# A nanobody against a bacterial heme NO-binding protein, residue by residue

The surface covered by this nanobody had two parts: a helical patch where acidic and hydrophobic side chains sat together, and a neighboring loop with exposed backbone. Both belonged to the target, a bacterial heme NO-binding domain-containing protein. Nothing was measured in a lab; every structure and every effect on binding was computed.

Target sequence: MKGVIFVEFMELVESRMGLDMLDRIIGEADLPNDGAYTSVGTYDHAELVRMVTALSNATGVSTPQLILMFGEHLFTRFSVGYPALFVEAHNTFEFLERIDGVIHVEVRKLYPDAELPSLSCTRPAPGELELLYRSPRGFADLAEGLINGCIRHFGEAITVVRTNLEKEGNMHRARFQLAHANP

Starting nanobody: QVQLQESGGGLVQAGGSLRLSCTTSGFTSSLRGLSWFRQAPGEEREFVGAINARFGKTYYADSVKGRFTISRDNAKNTFYLQMNSLKTEDTAVYYCAATSSGFFGIDLPEDYDYWGQGTQVTVSS

Predicted structure:
């Protein structure tokens, strides 16, 4: 997992909950670098899970809910930090369809060894989009948060239904069914 | 308020050594981290290395690892960058930067609250 993800999470914790909470979760997570990440470095995703677990213990909010909230925040951060990736998409479905072929290509230019999920899209009907999430890492809650952040960014009334699928070897899978609430 | 002043820059031949100093003044008890950055003409600021101001652990960019060492002297309120085996590509203005907030995005210039004015390092072939 690229260090920029850890930096964004820790920045969110500091901004929402203060430096004392951030110091608490760093200590409880027992991080090998004491929370000092480079944005371009690669770190074990278990370090994020440990920080989220410490935050869950401190706040009483479930780890899935915290990861989902982080994903929503992370989308907003990306829209501000990388606006050029957003100029050619005019709605949620167009943006989500560009993720594998365009967005992930640009992310790999910045972070050449980034491990990114596969997000394959189909259009089953007018006003519907289906995404198949596939990753060796079980972060479908983060993917859902990012999708929700995308919907909010474009200001659209879209419902999201997630179905967790059986693993394929080491590959975690989930299906996201998106539908416009208003035709 | 916190002020940072770099010194020790100059001209040195490739393979040589140079030591930069960053003297801190003002309300420095709240500092959580200090970093060295460098900037060549027409380039963005590049991360060189950092030190956790509370615990003393050091971190380095891959391009300088094994050649550069960060240290501190609390009695003098001074941090050092020892640069050995200098290369022409090390030529840049070197900045020290410090933060009183969380110390987690150590290579990101925007995460540092306080900046020195910079000192020129020139490595000749």
């Amino acid at each position: 997992m690229k260090g920029v993800i850890f930096v964004e999470f820790m920045e969110l914790v500091e901004s929402r909950m203060g430096l004392d909470m951030l110091d608490r979760i760093i200590g409880e997570a027992d991080l090998p670098n004491d929370g000092a990440y480079t944005s371009v470095g690669t770190y074990d995703h278990a370090e994020l899970v440990r920080m989220v677990t410490a935050l869950s213990n401190a706040t009483g909010v479930s780890t899935p809910q915290l990861i989902l909230m982080f994903g929503e925040h992370l989308f907003t951060r990306f829209s501000v930090g990388y606006p050029a990736l957003f100029v050619e998409a005019h709605n949620t479905f167009e943006f989500l369809e560009r993720i594998d072929g365009v967005i992930h290509v640009e992310v790999r230019k910045l972070y050449p060894d980034a491990e990114l999920p596969s997000l394959s899209c189909t259009r089953p009907a007018p006003g519907e989009l289906e995404l198949l999430y596939r990753s060796p890492r079980g972060f479908a809650d983060l993917a859902e948060g990012l999708i929700n952040g995308c919907i909010r960014h474009f200001g659209e009334a879209i419902t999201v239904v997630r179905t967790n699928l059986e693993k394929e070897g080491n590959m975690h899978r989930a299906r996201f069914q998106l539908a416009h609430a208003n035709p | 308020q916190v002020q940072l002043q770099e010194s020790g820059g100059g001209l040195v031949q490739a393979g040589g050594s140079l030591r930069l100093s960053c003297t801190t003044s003002g309300f420095t008890s709240s500092l959580r981290g200090l970093s060295w950055f460098r900037q060549a003409p027409g380039e963005e600021r590049e991360f060189v290395g950092a030190i956790n101001a509370r615990f003393g652990k050091t971190y380095y960019a891959d391009s300088v690892k094994g050649r550069f060492t960060i240290s501190r002297d609390n009695a003098k309120n001074t941090f050092y960058l020892q640069m050995n085996s200098l290369k022409t590509e090390d030529t840049a203005v070197y900045y020290c930067a410090a933060t009183s907030s969380g110390f987690f995005g150590i290579d990101l210039p925007e995460d540092y609250d306080y900046w020195g004015q910079g000192t020129q390092v020139t490595v000749s072939s």

Residues are numbered sequentially along each chain, without an antibody numbering scheme. The target's helical patch included V7, M10, E11, E14, L19, L22 and D23, and its loop ran from P32 to V40. The nanobody's third binding loop, CDR3, spanned both regions, with further contacts from CDR1 and CDR2. Each step made one replacement in the working design, the best nanobody up to that point.

## Along the target's loop

The first step, G105V in CDR3, was predicted to be highly detrimental to binding. The glycine had only grazed the target's V7 and Y37, and with valine the nanobody could not be placed reliably. Glycine fits tight spaces and unusual backbone angles, either of which may have excluded a branched side chain.

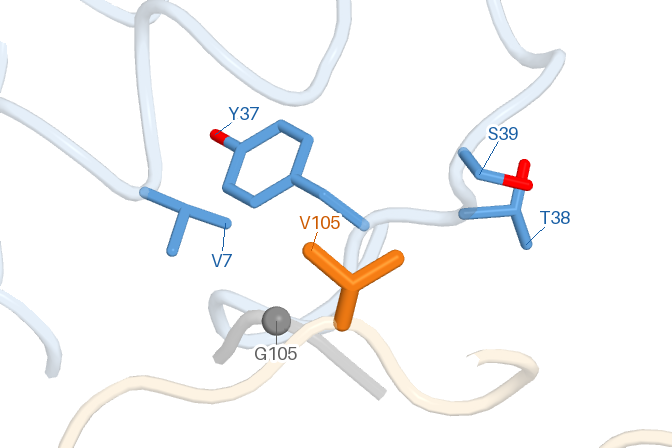
G105V is shown with the old residue in gray, the new side chain in orange, and target residues V7, Y37, T38 and S39 in blue. Dashes in these pictures mark polar contacts in a single prediction; the discussion ignores those that don't recur across predictions.

In the computational screen, D107Q was predicted to weaken binding severely. This CDR3 aspartate had rested against the target's T38 and S39, hydrogen bonding to both the backbone and the side chain of S39. Glutamine, longer and uncharged, probably could not reproduce that arrangement, and no dependable complex emerged.

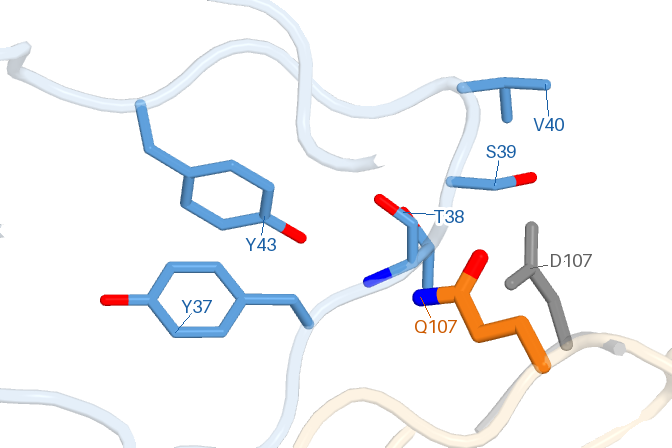
D107Q is laid onto the earlier design's pose, beside target residues Y37 to V40 and Y43.

It would seem that D107N also left the predicted affinity far lower. Asparagine is nearly the same shape as aspartate, yet the nanobody's position again became uncertain. That suggested a role for the carboxylate itself, a strong hydrogen bond acceptor, opposite the target's S39.

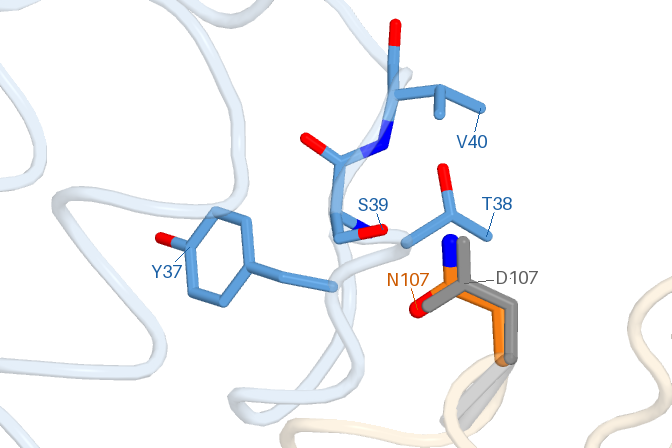
D107N is laid onto the earlier design's pose, beside target residues Y37 to V40.

For modelled binding, I106N was very damaging. The CDR3 isoleucine had lain against the target's A36 and T38 while its backbone hydrogen bonded to that of Y37. The variant gave no trustworthy structure, perhaps because a polar amide was a poor partner for the methyl groups of alanine and threonine.

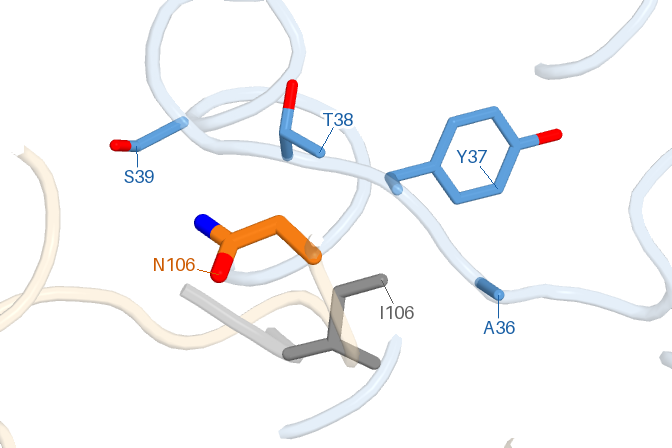
I106N appears with target residues A36, Y37, T38 and S39.

Y59N, in CDR2, was predicted to weaken binding sharply. The tyrosine had covered the target's N33 and A36 and hydrogen bonded to the N33 backbone. Asparagine was probably too short to do the same, although the resulting complex was too uncertain to inspect.

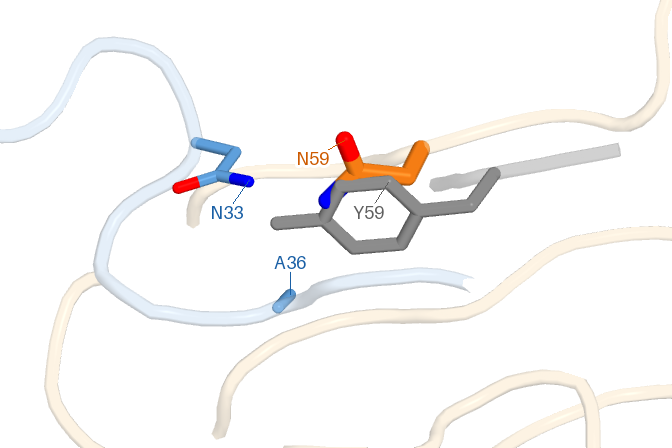
Y59N appears with target residues N33 and A36.

Back in CDR3, L108V appeared to leave the computed affinity much lower. Leucine had leaned on the target's S39, whereas the valine variant had no well-defined placement. Valine branches closer to the backbone and may have disturbed the loop, but that modest contact hardly explained so large a drop. The starting sequence remained the working design.

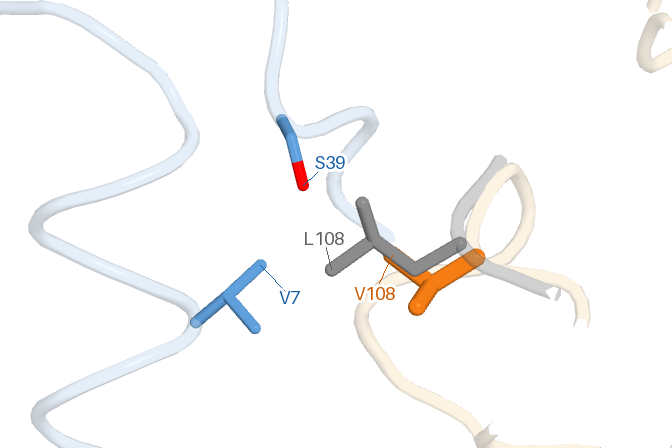
L108V is shown near target residues V7 and S39.

## Where helix and loop meet

For predicted binding to the target, F104Y in CDR3 was highly beneficial, and it entered the working design. Phenylalanine had nestled among the target's V7, M10, E11 and L22. Tyrosine kept those contacts and added a hydrogen bond to E14, while its backbone paired with that of the target's Y37. The likely advantage was a ring that still filled the hydrophobic site while offering a hydroxyl to the acidic rim.

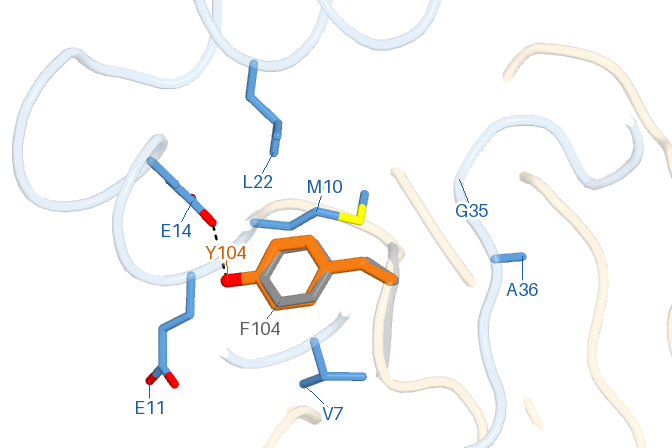
F104Y is shown among target residues V7, M10, E11, E14, L22, G35 and A36.

The screen predicted that I106G would greatly weaken binding. It removed the side chain that had covered the target's A36 and T38, and no convincing bound arrangement remained. Glycine can still make backbone hydrogen bonds, so lost packing and added flexibility were the more plausible causes.

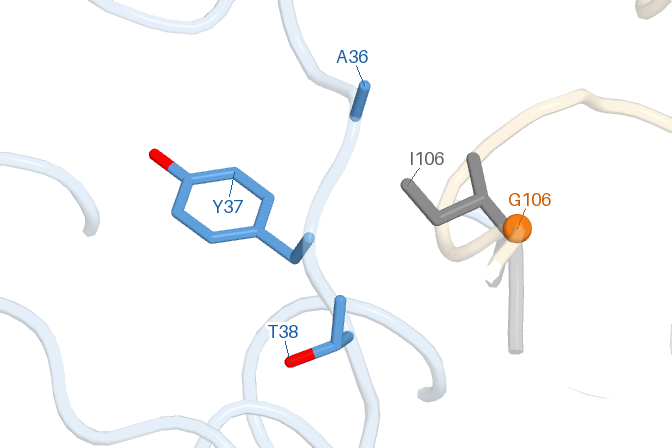
I106G appears with target residues A36, Y37 and T38.

S101R, also in CDR3, seemed to leave the expected affinity higher, and it was carried forward. Serine and arginine both merely brushed the target's E14 and L19, so direct contacts did not explain the gain. A positive charge near the acidic patch may have helped at longer range.

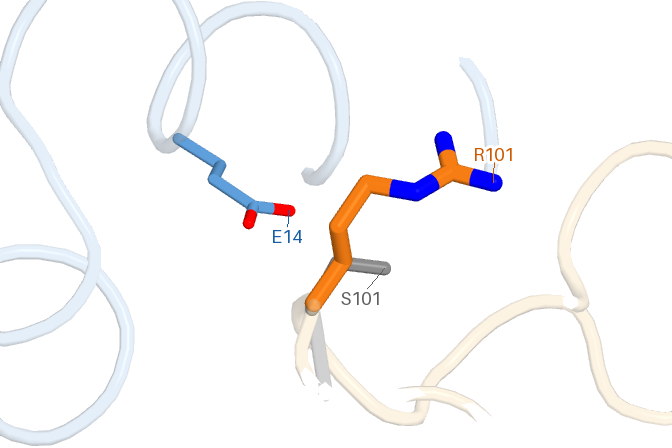
S101R is shown near the target's E14.

I106M was detrimental to computed binding. Methionine preserved the contacts with the target's A36 and T38 and the backbone bond to Y37, and it even added packing against Y37. The contacts alone did not account for the loss, though a flexible methionine may have braced CDR3 less well than isoleucine.

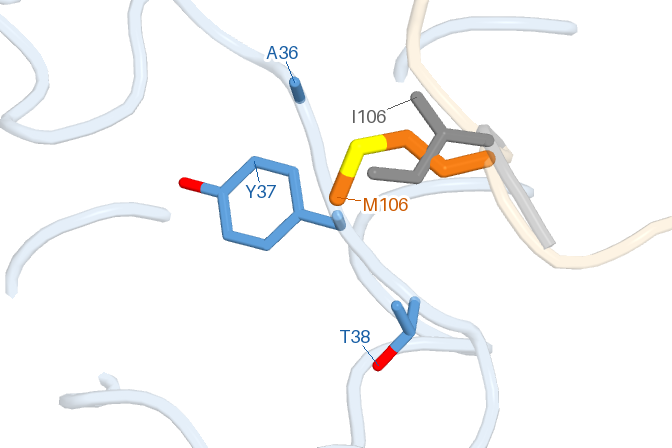
I106M appears with target residues A36, Y37 and T38.

## The acidic side chains of the helices

D111R was predicted to strengthen binding, and it joined the working design. This CDR3 aspartate had sat near the target's like-charged E11 in the starting complex, though just before this step it only skimmed V7. Arginine formed a salt bridge with the target's E14, so the charge reversal plausibly suited the acidic surface. Nearby, the nanobody's Y104 gained packing against E14, and the backbone bond with the target's Y37 passed from Y104 to G105.

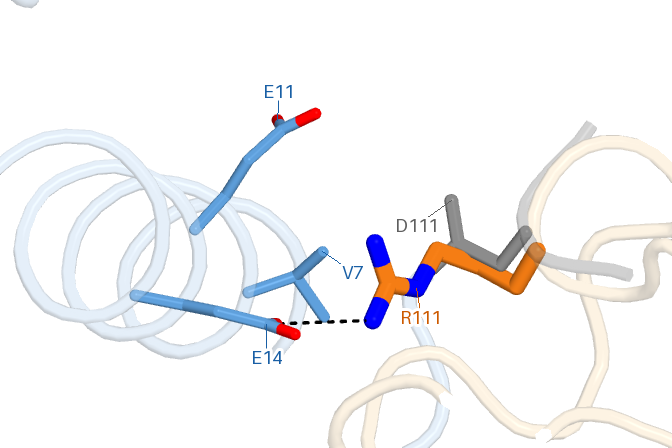
D111R is shown with target residues V7, E11 and E14.

It would seem that R54K, in CDR2, left the predicted affinity about where it was. Arginine had formed a salt bridge with the target's D23, while lysine made no lasting contact. That bridge apparently contributed little, possibly because R32 in the nanobody's CDR1 also paired with D23. The working design kept R54.

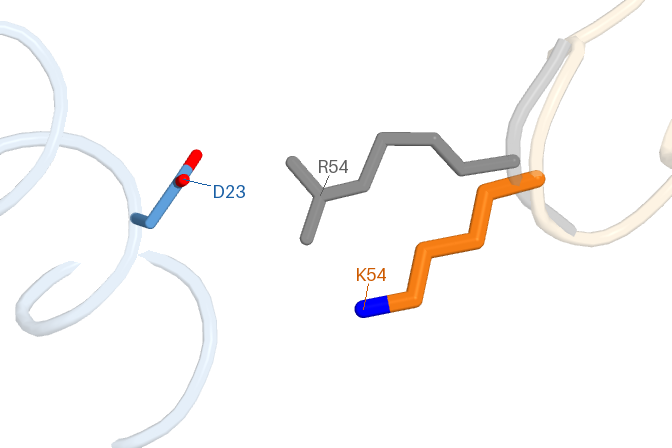
R54K is shown near the target's D23.

## The target's loop and the edges of the interface

For binding in the model, I106A was detrimental. The backbone bond to the target's Y37 survived, but the packing against A36 and T38 disappeared. Together with the asparagine, glycine and methionine variants, this suggested that the position needed hydrophobic bulk of a particular shape.

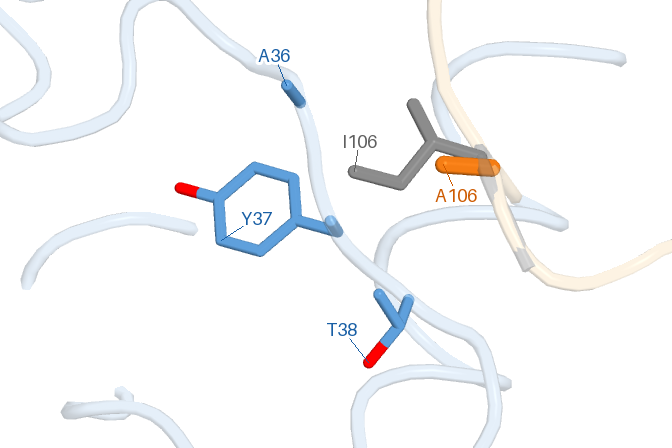
I106A appears with target residues A36, Y37 and T38.

A53V was predicted to leave binding essentially unchanged and was not adopted. Neither residue at this CDR2 position made consistent contact with the target, so the extra methyl groups presumably had nothing to engage.

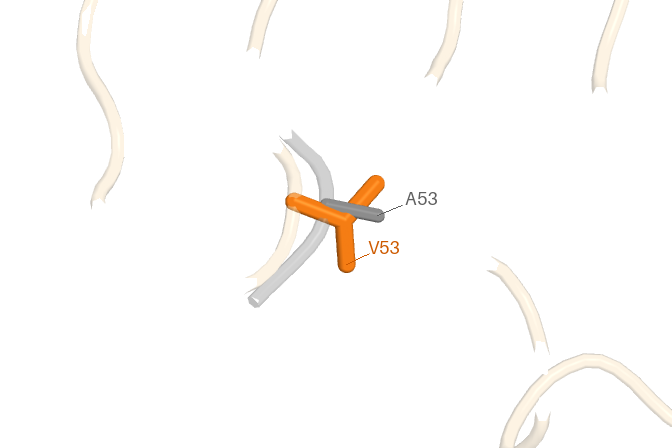
A53V is shown with no target residue close enough to be drawn.

D107S appeared to leave the modelled affinity lower. Serine still touched the target's T38 but lost the packing and hydrogen bonds to S39, and the nanobody's Y59 stopped packing against the target's N33. As with glutamine and asparagine, a neutral polar group seemed an inadequate substitute for the carboxylate.

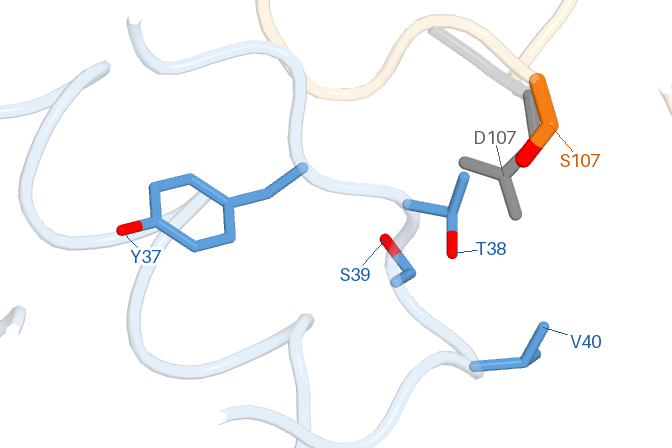
D107S appears with target residues Y37 to V40.

For predicted binding, S100R in CDR3 was neutral, and the serine stayed. Both side chains made only glancing contact with the target's L19. Adding positive charge was evidently not enough by itself, and its placement probably mattered.

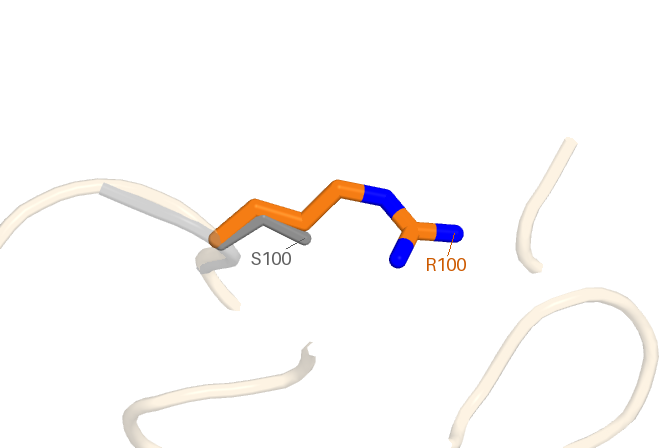
S100R is shown without target residues, none being near enough to draw.

In the screen, G105L was predicted to weaken binding drastically. Leucine pressed against the target's V7, T38 and S39, but the backbone bond to Y37 shifted from position 105 back to the nanobody's Y104. Elsewhere on the nanobody, F103 lost its packing against the target's A36, Y104 lost its packing against E14, R111 switched its salt bridge from E14 to E11, and K57 gained packing against N33. As the valine variant had suggested, a side chain here seemed to disrupt the fit of CDR3.

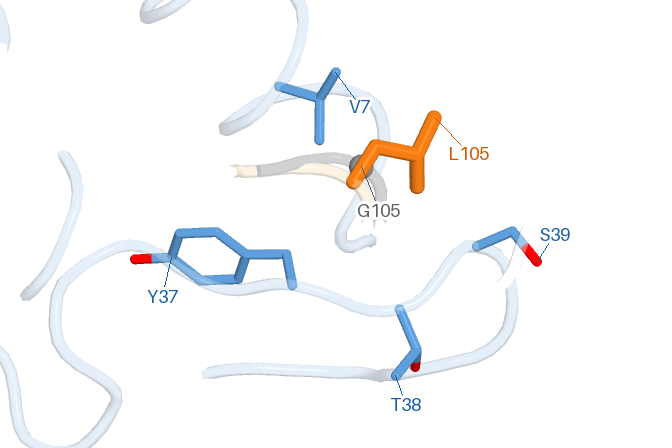
G105L is shown with target residues V7, Y37, T38 and S39.

L108N seemed to leave the computed affinity roughly where it was, so leucine was retained. Asparagine exchanged packing against the target's S39 for a hydrogen bond to it, while the nanobody's D107 traded its bond to the S39 side chain for one to the V40 backbone. Like leucine, asparagine branches farther from the backbone than valine does. That might explain why it was tolerated, although valine had been tried in an earlier working design.

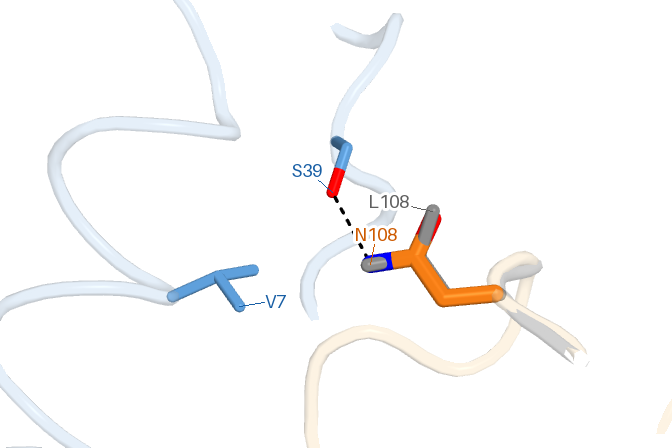
L108N is shown near target residues V7 and S39.

## The whole interface

The best design overall carried F104Y, S101R and D111R. It was predicted to bind far better than the starting nanobody, and its interface was modelled with confidence.

Final nanobody: QVQLQESGGGLVQAGGSLRLSCTTSGFTSSLRGLSWFRQAPGEEREFVGAINARFGKTYYADSVKGRFTISRDNAKNTFYLQMNSLKTEDTAVYYCAATSRGFYGIDLPERYDYWGQGTQVTVSS

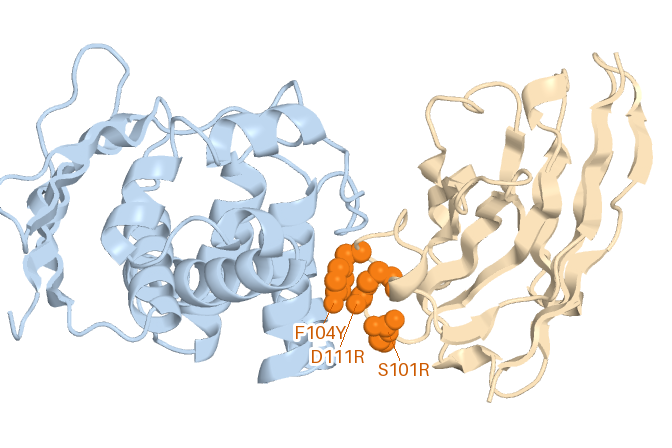
The final complex is shown with the target in pale blue, the nanobody in pale orange, and the side chains introduced by F104Y, S101R and D111R as orange spheres.

Against the target's helices, the predictions favored an aromatic ring with a hydrogen bond donor at nanobody position 104, where tyrosine covered V7, M10, E11 and L22 and bonded to E14. They also favored arginine at 111, paired with E14, and at 101, for less clear reasons. An extra arginine at 100 brought no benefit.

Along the target's loop, they favored glycine at nanobody position 105, isoleucine at 106 against A36 and T38, aspartate at 107 to hydrogen bond with S39, and tyrosine at 59 to reach N33. Position 108 accepted leucine or asparagine, and conservative changes at 53 and 54 made little difference.

The replacements to avoid, on these predictions, were bulk at 105, a smaller, polar or more flexible residue at 106, loss of the carboxylate at 107, asparagine at 59 and valine at 108. Extra contacts alone were no guarantee of a gain: the favored designs preserved the close fit to the target's loop while complementing the acidic patch beside it.